Antibody substitutions against a Stenotrophomonas phage tail assembly protein

The target is a phage tail assembly protein from Stenotrophomonas: MLRLARTNTVHLPVELRIPTDQPNVFATGTIQCQVKILAREEIKAIQDNPVEDEEYLRKILVSVAGLGDADGKAIEGDAALEEVFNGPFFAFLQPAIIGAYFDQFGRAHVKNSKPSRGR

The starting antibody Fv, with its heavy chain (HC) and light chain (LC) each numbered sequentially, is: VH: QVQLVQSGAEVKKPGSSVKVSCKASGGTFRNYADSWVRQAPGQGLEYLGWINLLSGETKYNEKFKGRVTITADKSTSTAYMELSSLRSEDTAVYYCARSTSFRLSYGGNLAYWGQGTMVTVSS VL: DVVMTQSPLSLPVTLGQPASISCRSSQSVYHFFLGNLLYWFQQRPGQSPRRLIYKASYRASGVPDRFSGSGSGTDFTLKISRVEAEDVGVYYCMQGLDFPPTFGQGTKLEIK

Co-folded model of the target and the binder:
Amino acid sequence: MLRLARTNTVHLPVELRIPTDQPNVFATGTIQCQVKILAREEIKAIQDNPVEDEEYLRKILVSVAGLGDADGKAIEGDAALEEVFNGPFFAFLQPAIIGAYFDQFGRAHVKNSKPSRGR
Amino acid sequence: QVQLVQSGAEVKKPGSSVKVSCKASGGTFRNYADSWVRQAPGQGLEYLGWINLLSGETKYNEKFKGRVTITADKSTSTAYMELSSLRSEDTAVYYCARSTSFRLSYGGNLAYWGQGTMVTVSS
Amino acid sequence: DVVMTQSPLSLPVTLGQPASISCRSSQSVYHFFLGNLLYWFQQRPGQSPRRLIYKASYRASGVPDRFSGSGSGTDFTLKISRVEAEDVGVYYCMQGLDFPPTFGQGTKLEIK
Repeated sequence: MLRLARTNTVHLPVELRIPTDQPNVFATGTIQCQVKILAREEIKAIQDNPVEDEEYLRKILVSVAGLGDADGKAIEGDAALEEVFNGPFFAFLQPAIIGAYFDQFGRAHVKNSKPSRGR
Repeated sequence: QVQLVQSGAEVKKPGSSVKVSCKASGGTFRNYADSWVRQAPGQGLEYLGWINLLSGETKYNEKFKGRVTITADKSTSTAYMELSSLRSEDTAVYYCARSTSFRLSYGGNLAYWGQGTMVTVSS
Repeated sequence: DVVMTQSPLSLPVTLGQPASISCRSSQSVYHFFLGNLLYWFQQRPGQSPRRLIYKASYRASGVPDRFSGSGSGTDFTLKISRVEAEDVGVYYCMQGLDFPPTFGQGTKLEIK
């Protein structure tokens, strides 16, 4: 009983490991992204006219949940998107989100066991 | 236009280490990864690893487990590759290369290449 | 690691004639969103490698239109429609889907 989503968006969990101002201390956790399922024609168009990774991310990223500021207050809605694209941590957020997107949706998942250290 | 200039040739003894530099000019660091590739005499190309120049995140070819270290200095636009416990088989030309985009698992864009650094390991 | 196999390894060609180089991967290099993550590099004598083709079929900036790439999945081809003297060198394919990226053995193109 496979049920398809009613919208063009799906859930994408993204794991992060961001440096802090303390030596060898990292902010770690999982953020929750909503991302678009692209139509076959949209995928083909991007393959034929490739774009930079940031532009690709702008096309597919709908929302981000699970970010907090230094005080632990949630960063939500447009503020969360602003943090991804223009915030001081963009160099950690963008690769993690686009990487997870390509890994989750862009390749066949191999059923053969892989050594966890090999990835 | 990105230009990559590498440090000069080196002659090393087995068991020692070498550190090759790669300085970039004319580009930006946003979304660039610096990669390292080597070519032994009469052999093909072999990928060593990459660094994200802004985040400092690295990934290494398991073949070089524990012997290769890639670092970067954002203030000078310079990346470094250090190979330790050198063997005669490590004699090669070492190249740095840069991608125009960054993908943690997909490091194939190698758009710009340095001139290469010959490292000779002999006793 | 993905094994990349090129043929021929040596390719003597008459000036002005076409040339064709084959590259086969031990597994598919296709990414559903990014396409075929297959790259071609040229290394002229005494020079660094230069990217010719990315994603199987796209010419890099500054590469003459006599170079073309084709193929999908596991089988790929680099073609030179009319070989010129400056085309002498070694040609490598590379896959970028599975880390580490891996290269073919190289094809040495010579003018006969």

Every structure and change in binding described here is predicted by computation, not measured.

The first variant substitutes L to R at HC position 54 (CDR-H2) and Y to F at HC position 106 (CDR-H3). Predicted affinity is much lower, so the starting design remains the parent sequence. HC L54 lies against target F90 and A91, a nonpolar patch ill suited to a charge. HC Y106 touches target F102 and R107 and hydrogen-bonds to D103, which a phenylalanine side chain cannot do. Either change could be responsible, and the variant has no reliable modelled pose.

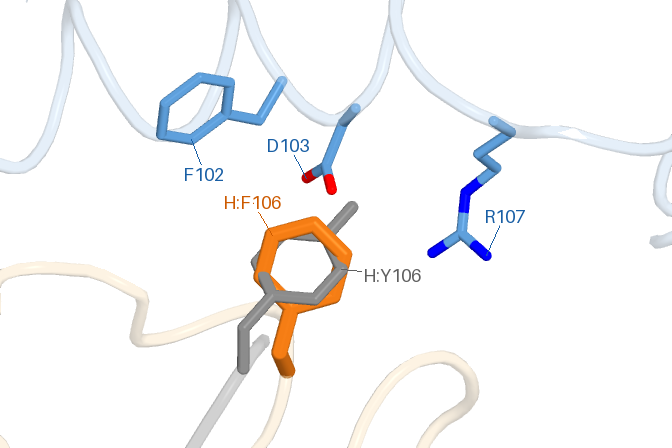
Y to F at HC position 106 near target F102, D103 and R107, with the old side chain gray, the new one orange and target residues blue. Here and below, any dashes link polar atoms that lie close in one sampled model; a bond that most other predictions lack is treated as absent in the text.

Pairing L to I at HC position 54 with R to F at HC position 103 (CDR-H3) is expected to reduce affinity sharply, and neither is kept. Phenylalanine cannot replace the salt bridge from HC R103 to target D53, and isoleucine may fit the leucine's patch differently. The new contacts are uncertain.

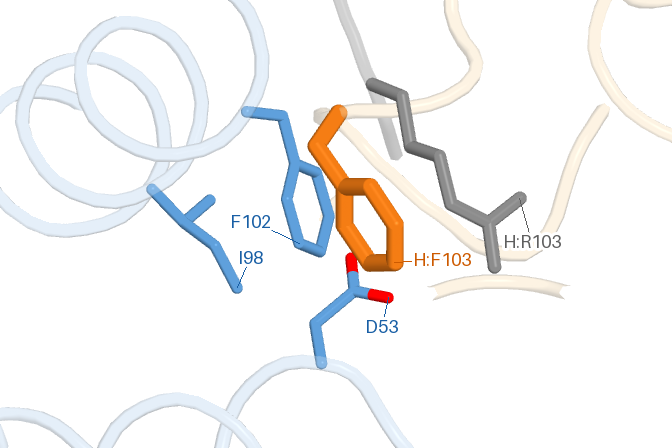
R to F at HC position 103, with target D53, I98 and F102.

A variant with F to S at LC position 32 (CDR-L1) and D to E at LC position 98 (CDR-L3) is expected to be a far weaker binder and is dropped. LC F32 rests on target I43 and G106, and its backbone hydrogen-bonds to Q47 and G106. LC D98 forms salt bridges with target R107 and R119. Serine gives up the ring and glutamate moves the charge outward, but no dependable pose shows which matters.

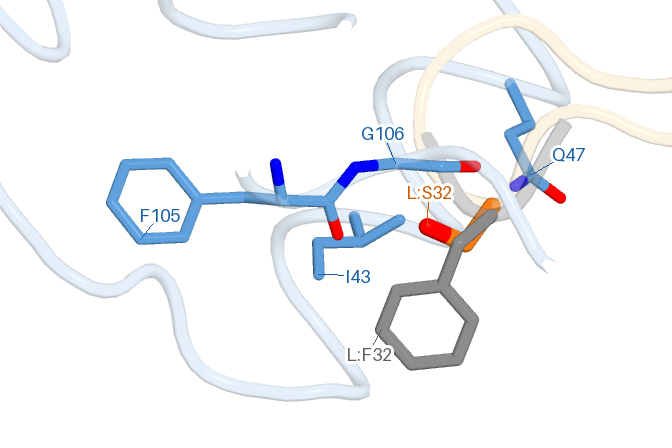
F to S at LC position 32, with target I43, Q47, F105 and G106.

On its own, S to M at HC position 55 (CDR-H2) is computed to be highly unfavorable, and serine stays. HC S55 sits against target F92. Methionine often suits an aromatic neighbor, yet this variant cannot be placed with confidence, suggesting that room is limited.

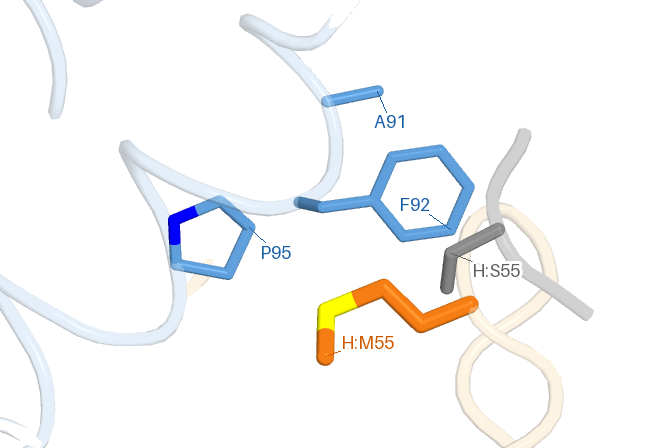
S to M at HC position 55, with target A91, F92 and P95.

With S to D at HC position 55, predicted affinity is again much lower, and the parent sequence stands. No clear binding mode emerges. Aspartate is also larger than serine, and its charge may be costly beside target F92.

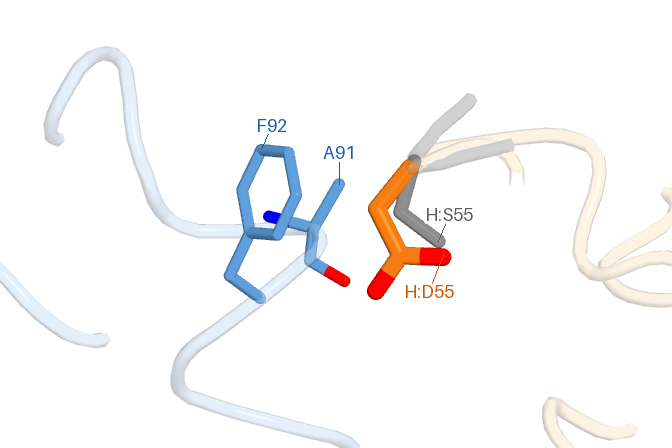
S to D at HC position 55, overlaid on the parent's pose with target A91 and F92.

Substituting T to N at HC position 100 (CDR-H3) is expected to enhance affinity, and this variant becomes the parent sequence. HC T100 only grazes target E52, the asparagine makes no lasting contact, and LC Y58 loses a hydrogen bond to target D48. These contacts do not explain the gain.

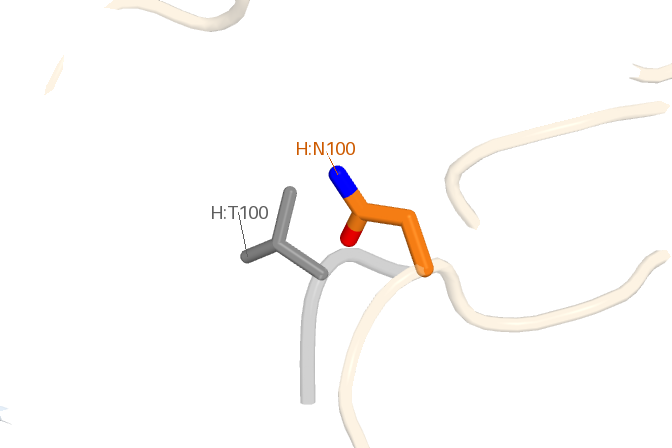
T to N at HC position 100, with no target residue near enough to draw.

Combining F to H at HC position 102 (CDR-H3) with K to W at LC position 55 (CDR-L2) is computed to be strongly unfavorable, so both are discarded. HC F102 lightly brushes target D53 and P95, as LC K55 does target P50. Such slight contacts explain little, and the variant's pose is unresolved.

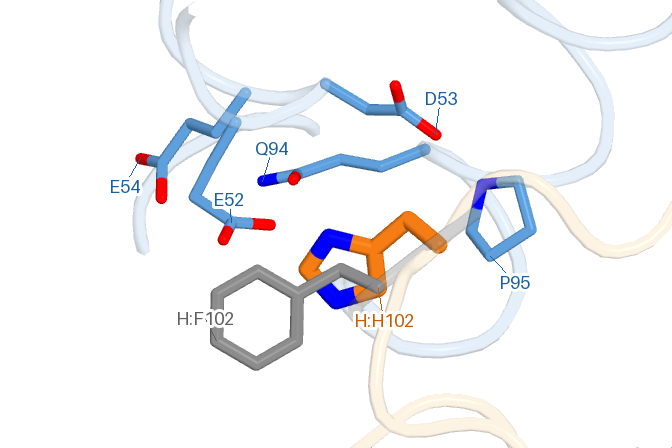
F to H at HC position 102, with target E52, D53, E54, Q94 and P95.

For F to L at HC position 102 with V to L at LC position 29 (CDR-L1), predicted affinity is lower, and the parent sequence is unchanged. HC L102 settles against target D53, Q94 and P95, while neither residue at LC position 29 steadily engages the target. LC F33 gains contact with target Y56, but LC Y58 loses a hydrogen bond to the backbone of target D48. Added packing therefore need not improve a prediction.

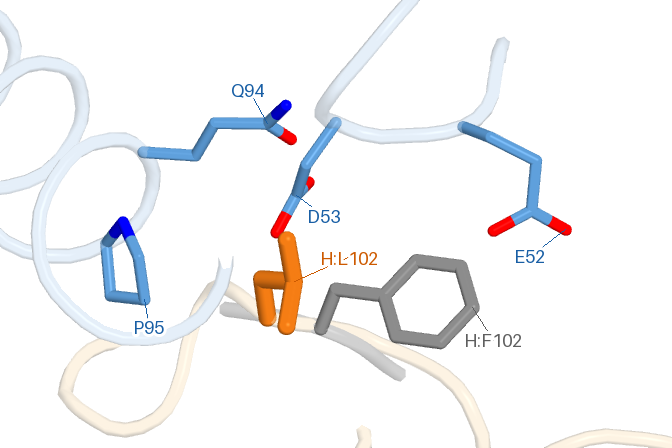
F to L at HC position 102, with target E52, D53, Q94 and P95.

Together, S to T at HC position 55 and D to H at LC position 98 are expected to reduce affinity greatly and are not retained. In the current parent, HC S55 touches target F92 and uses its backbone to hydrogen-bond to target R17, while LC D98 pairs with target R107. Threonine's extra methyl and histidine's lack of negative charge are both plausible causes, though no trustworthy pose is available.

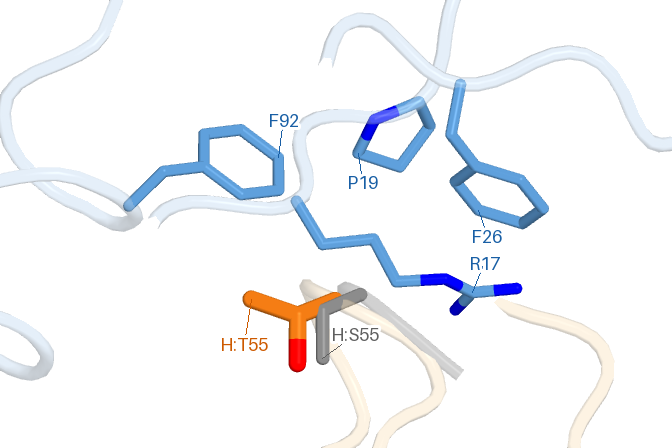
S to T at HC position 55, with target R17, P19, F26 and F92.

The variant carrying S to V at HC position 55 and F to V at LC position 33 (CDR-L1) is expected to be a much weaker binder and is set aside. HC V55 still meets target F92 but lacks the bond to R17. LC F33 nestles among target I43, Y101, F102, F105 and G106, whereas valine there contacts only target Y56. LC L97 also loses its packing against target R107. Emptying the aromatic cluster probably hurts, although that substitution is not tested alone.

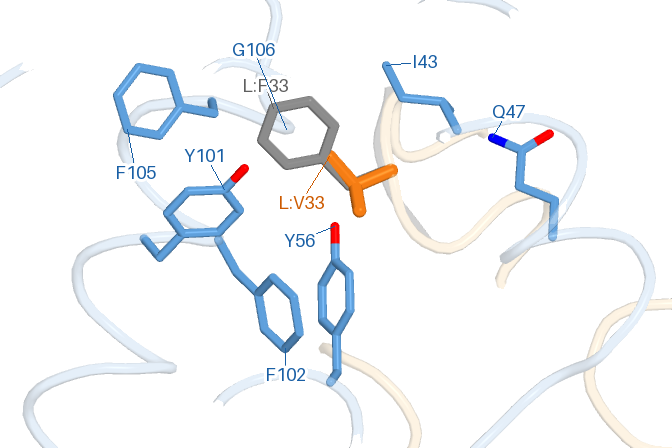
F to V at LC position 33, with target I43, Y56, Y101, F102 and F105.

Changing F to M at LC position 32 and G to I at LC position 35, both in CDR-L1, gives far lower predicted affinity, and the parent sequence is kept. LC F32 makes backbone hydrogen bonds to target Q47 and G106, and LC G35 just reaches Q47. Replacing the ring or the flexible glycine might distort this loop, but the modelled complex is too uncertain to tell.

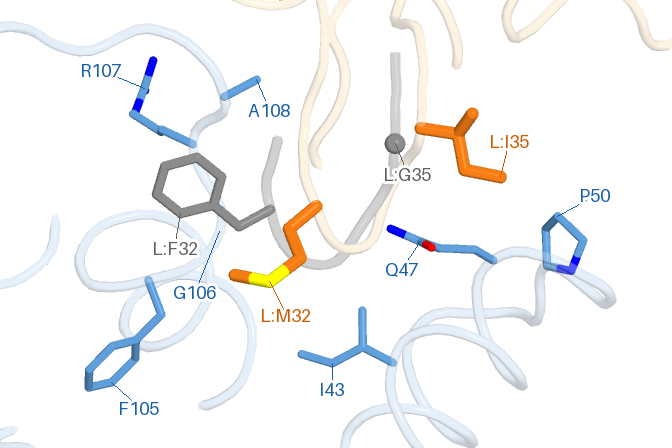
F to M at LC position 32 and G to I at LC position 35, with target I43, Q47, P50, G106 and R107.

When S to T at HC position 55 accompanies D to Q at LC position 98, the result is computed to be very unfavorable and is not carried forward. Glutamine cannot reproduce the salt bridge to target R107, and threonine may crowd target F92. With no credible pose, and threonine shared with the LC H98 variant, the cost of losing the charge remains unclear.

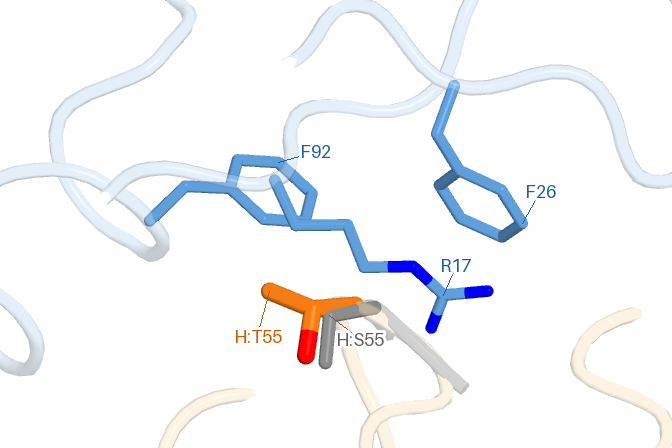
S to T at HC position 55, overlaid on the parent's pose with target R17, F26 and F92.

With N to Y at HC position 52 (CDR-H2) and S to K at LC position 57 (CDR-L2), predicted affinity is higher, and both enter the parent sequence. Neither original residue contacts the target consistently. HC Y52 now lies against target P95, a common pairing of aromatic ring and proline, and HC R30 gains a salt bridge to target E52. LC K57 approaches the like charge of target K44, so the new contacts may outweigh some repulsion.

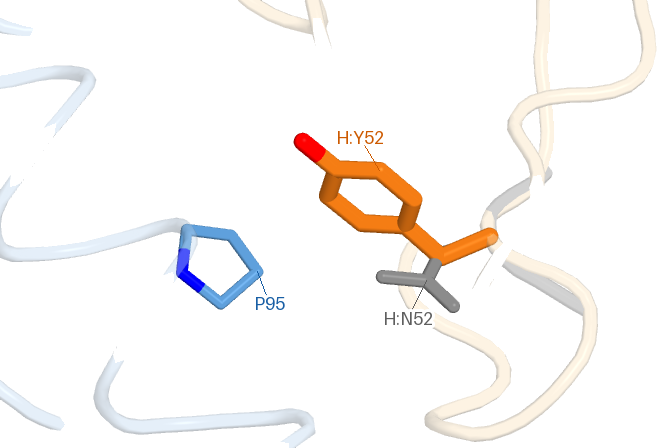
N to Y at HC position 52 beside target P95, with the old binder overlaid on the new pose.

A variant with G to S at HC position 107 (CDR-H3) and Y to H at LC position 58 (CDR-L2) is expected to be a stronger binder and becomes the parent sequence. LC H58 keeps the tyrosine's hydrogen bond to the backbone of target Q47 and its packing against D48. It gives up a hydrogen bond to target D48, present again in the preceding parent, and adds contact with P50. HC position 107 has no persistent contact either way, though serine could stiffen the loop. The two contributions cannot be separated.

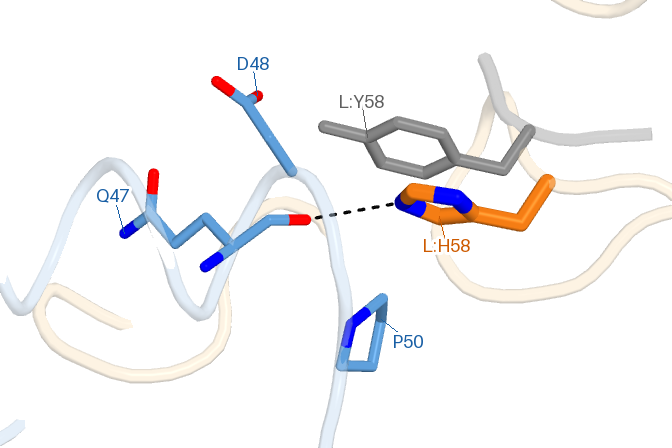
Y to H at LC position 58, with target Q47, D48 and P50.

Substituting F to Y at LC position 32 and K to I at LC position 57 leaves predicted affinity about the same, so the parent sequence stays. LC Y32 preserves the backbone hydrogen bonds and the packing against target G106, R107 and A108. LC K57 by now forms a salt bridge with target D48 while remaining near K44. Isoleucine removes both attraction and repulsion, which may cancel.

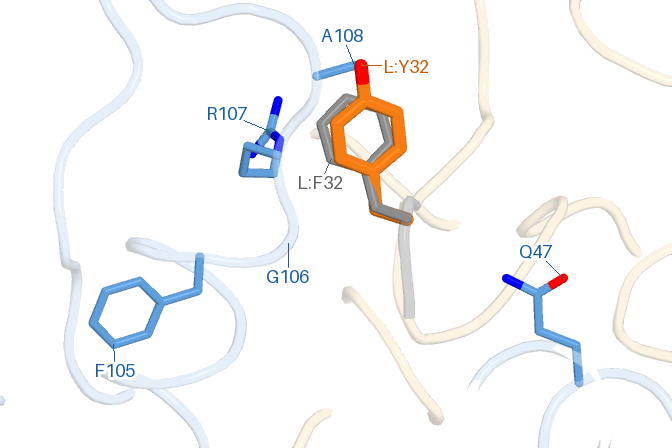
F to Y at LC position 32, with target Q47, F105, G106, R107 and A108.

The best design carries HC Y52, N100 and S107 with LC K57 and H58. Its interface is modelled with confidence, and its predicted affinity is much higher than that of the start: VH: QVQLVQSGAEVKKPGSSVKVSCKASGGTFRNYADSWVRQAPGQGLEYLGWIYLLSGETKYNEKFKGRVTITADKSTSTAYMELSSLRSEDTAVYYCARSNSFRLSYSGNLAYWGQGTMVTVSS VL: DVVMTQSPLSLPVTLGQPASISCRSSQSVYHFFLGNLLYWFQQRPGQSPRRLIYKAKHRASGVPDRFSGSGSGTDFTLKISRVEAEDVGVYYCMQGLDFPPTFGQGTKLEIK

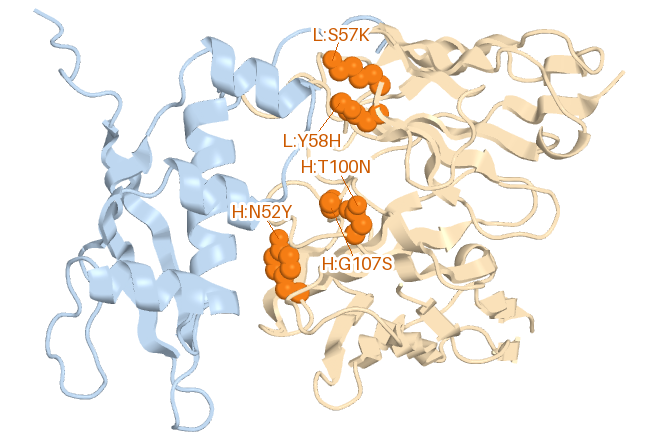
The whole final complex, with the target pale blue, the binder pale orange and side chains that differ from the start as orange spheres.

Against this target, the predictions favor aromatic side chains in CDR-L1: phenylalanine at LC position 33 for the cluster around target I43, Y101, F102 and F105, and phenylalanine or tyrosine at LC position 32 beside target G106. Across target F90 to P95, they favor nonpolar HC L54, small HC S55, and the rings of HC Y52 and F102. Polar support comes from HC Y106 at target D103, acidic LC D98 at target R107, basic HC R30 at target E52, and LC H58 at target Q47.

The clearest thing to avoid is a long or acidic side chain at HC position 55. Evidence from paired substitutions also argues, less directly, against shrinking the CDR-L1 rings, enlarging LC G35, or replacing HC L54, R103, Y106 or LC D98. HC N100 is favored despite making no stable contact, so loop positions just off the interface also deserve attention.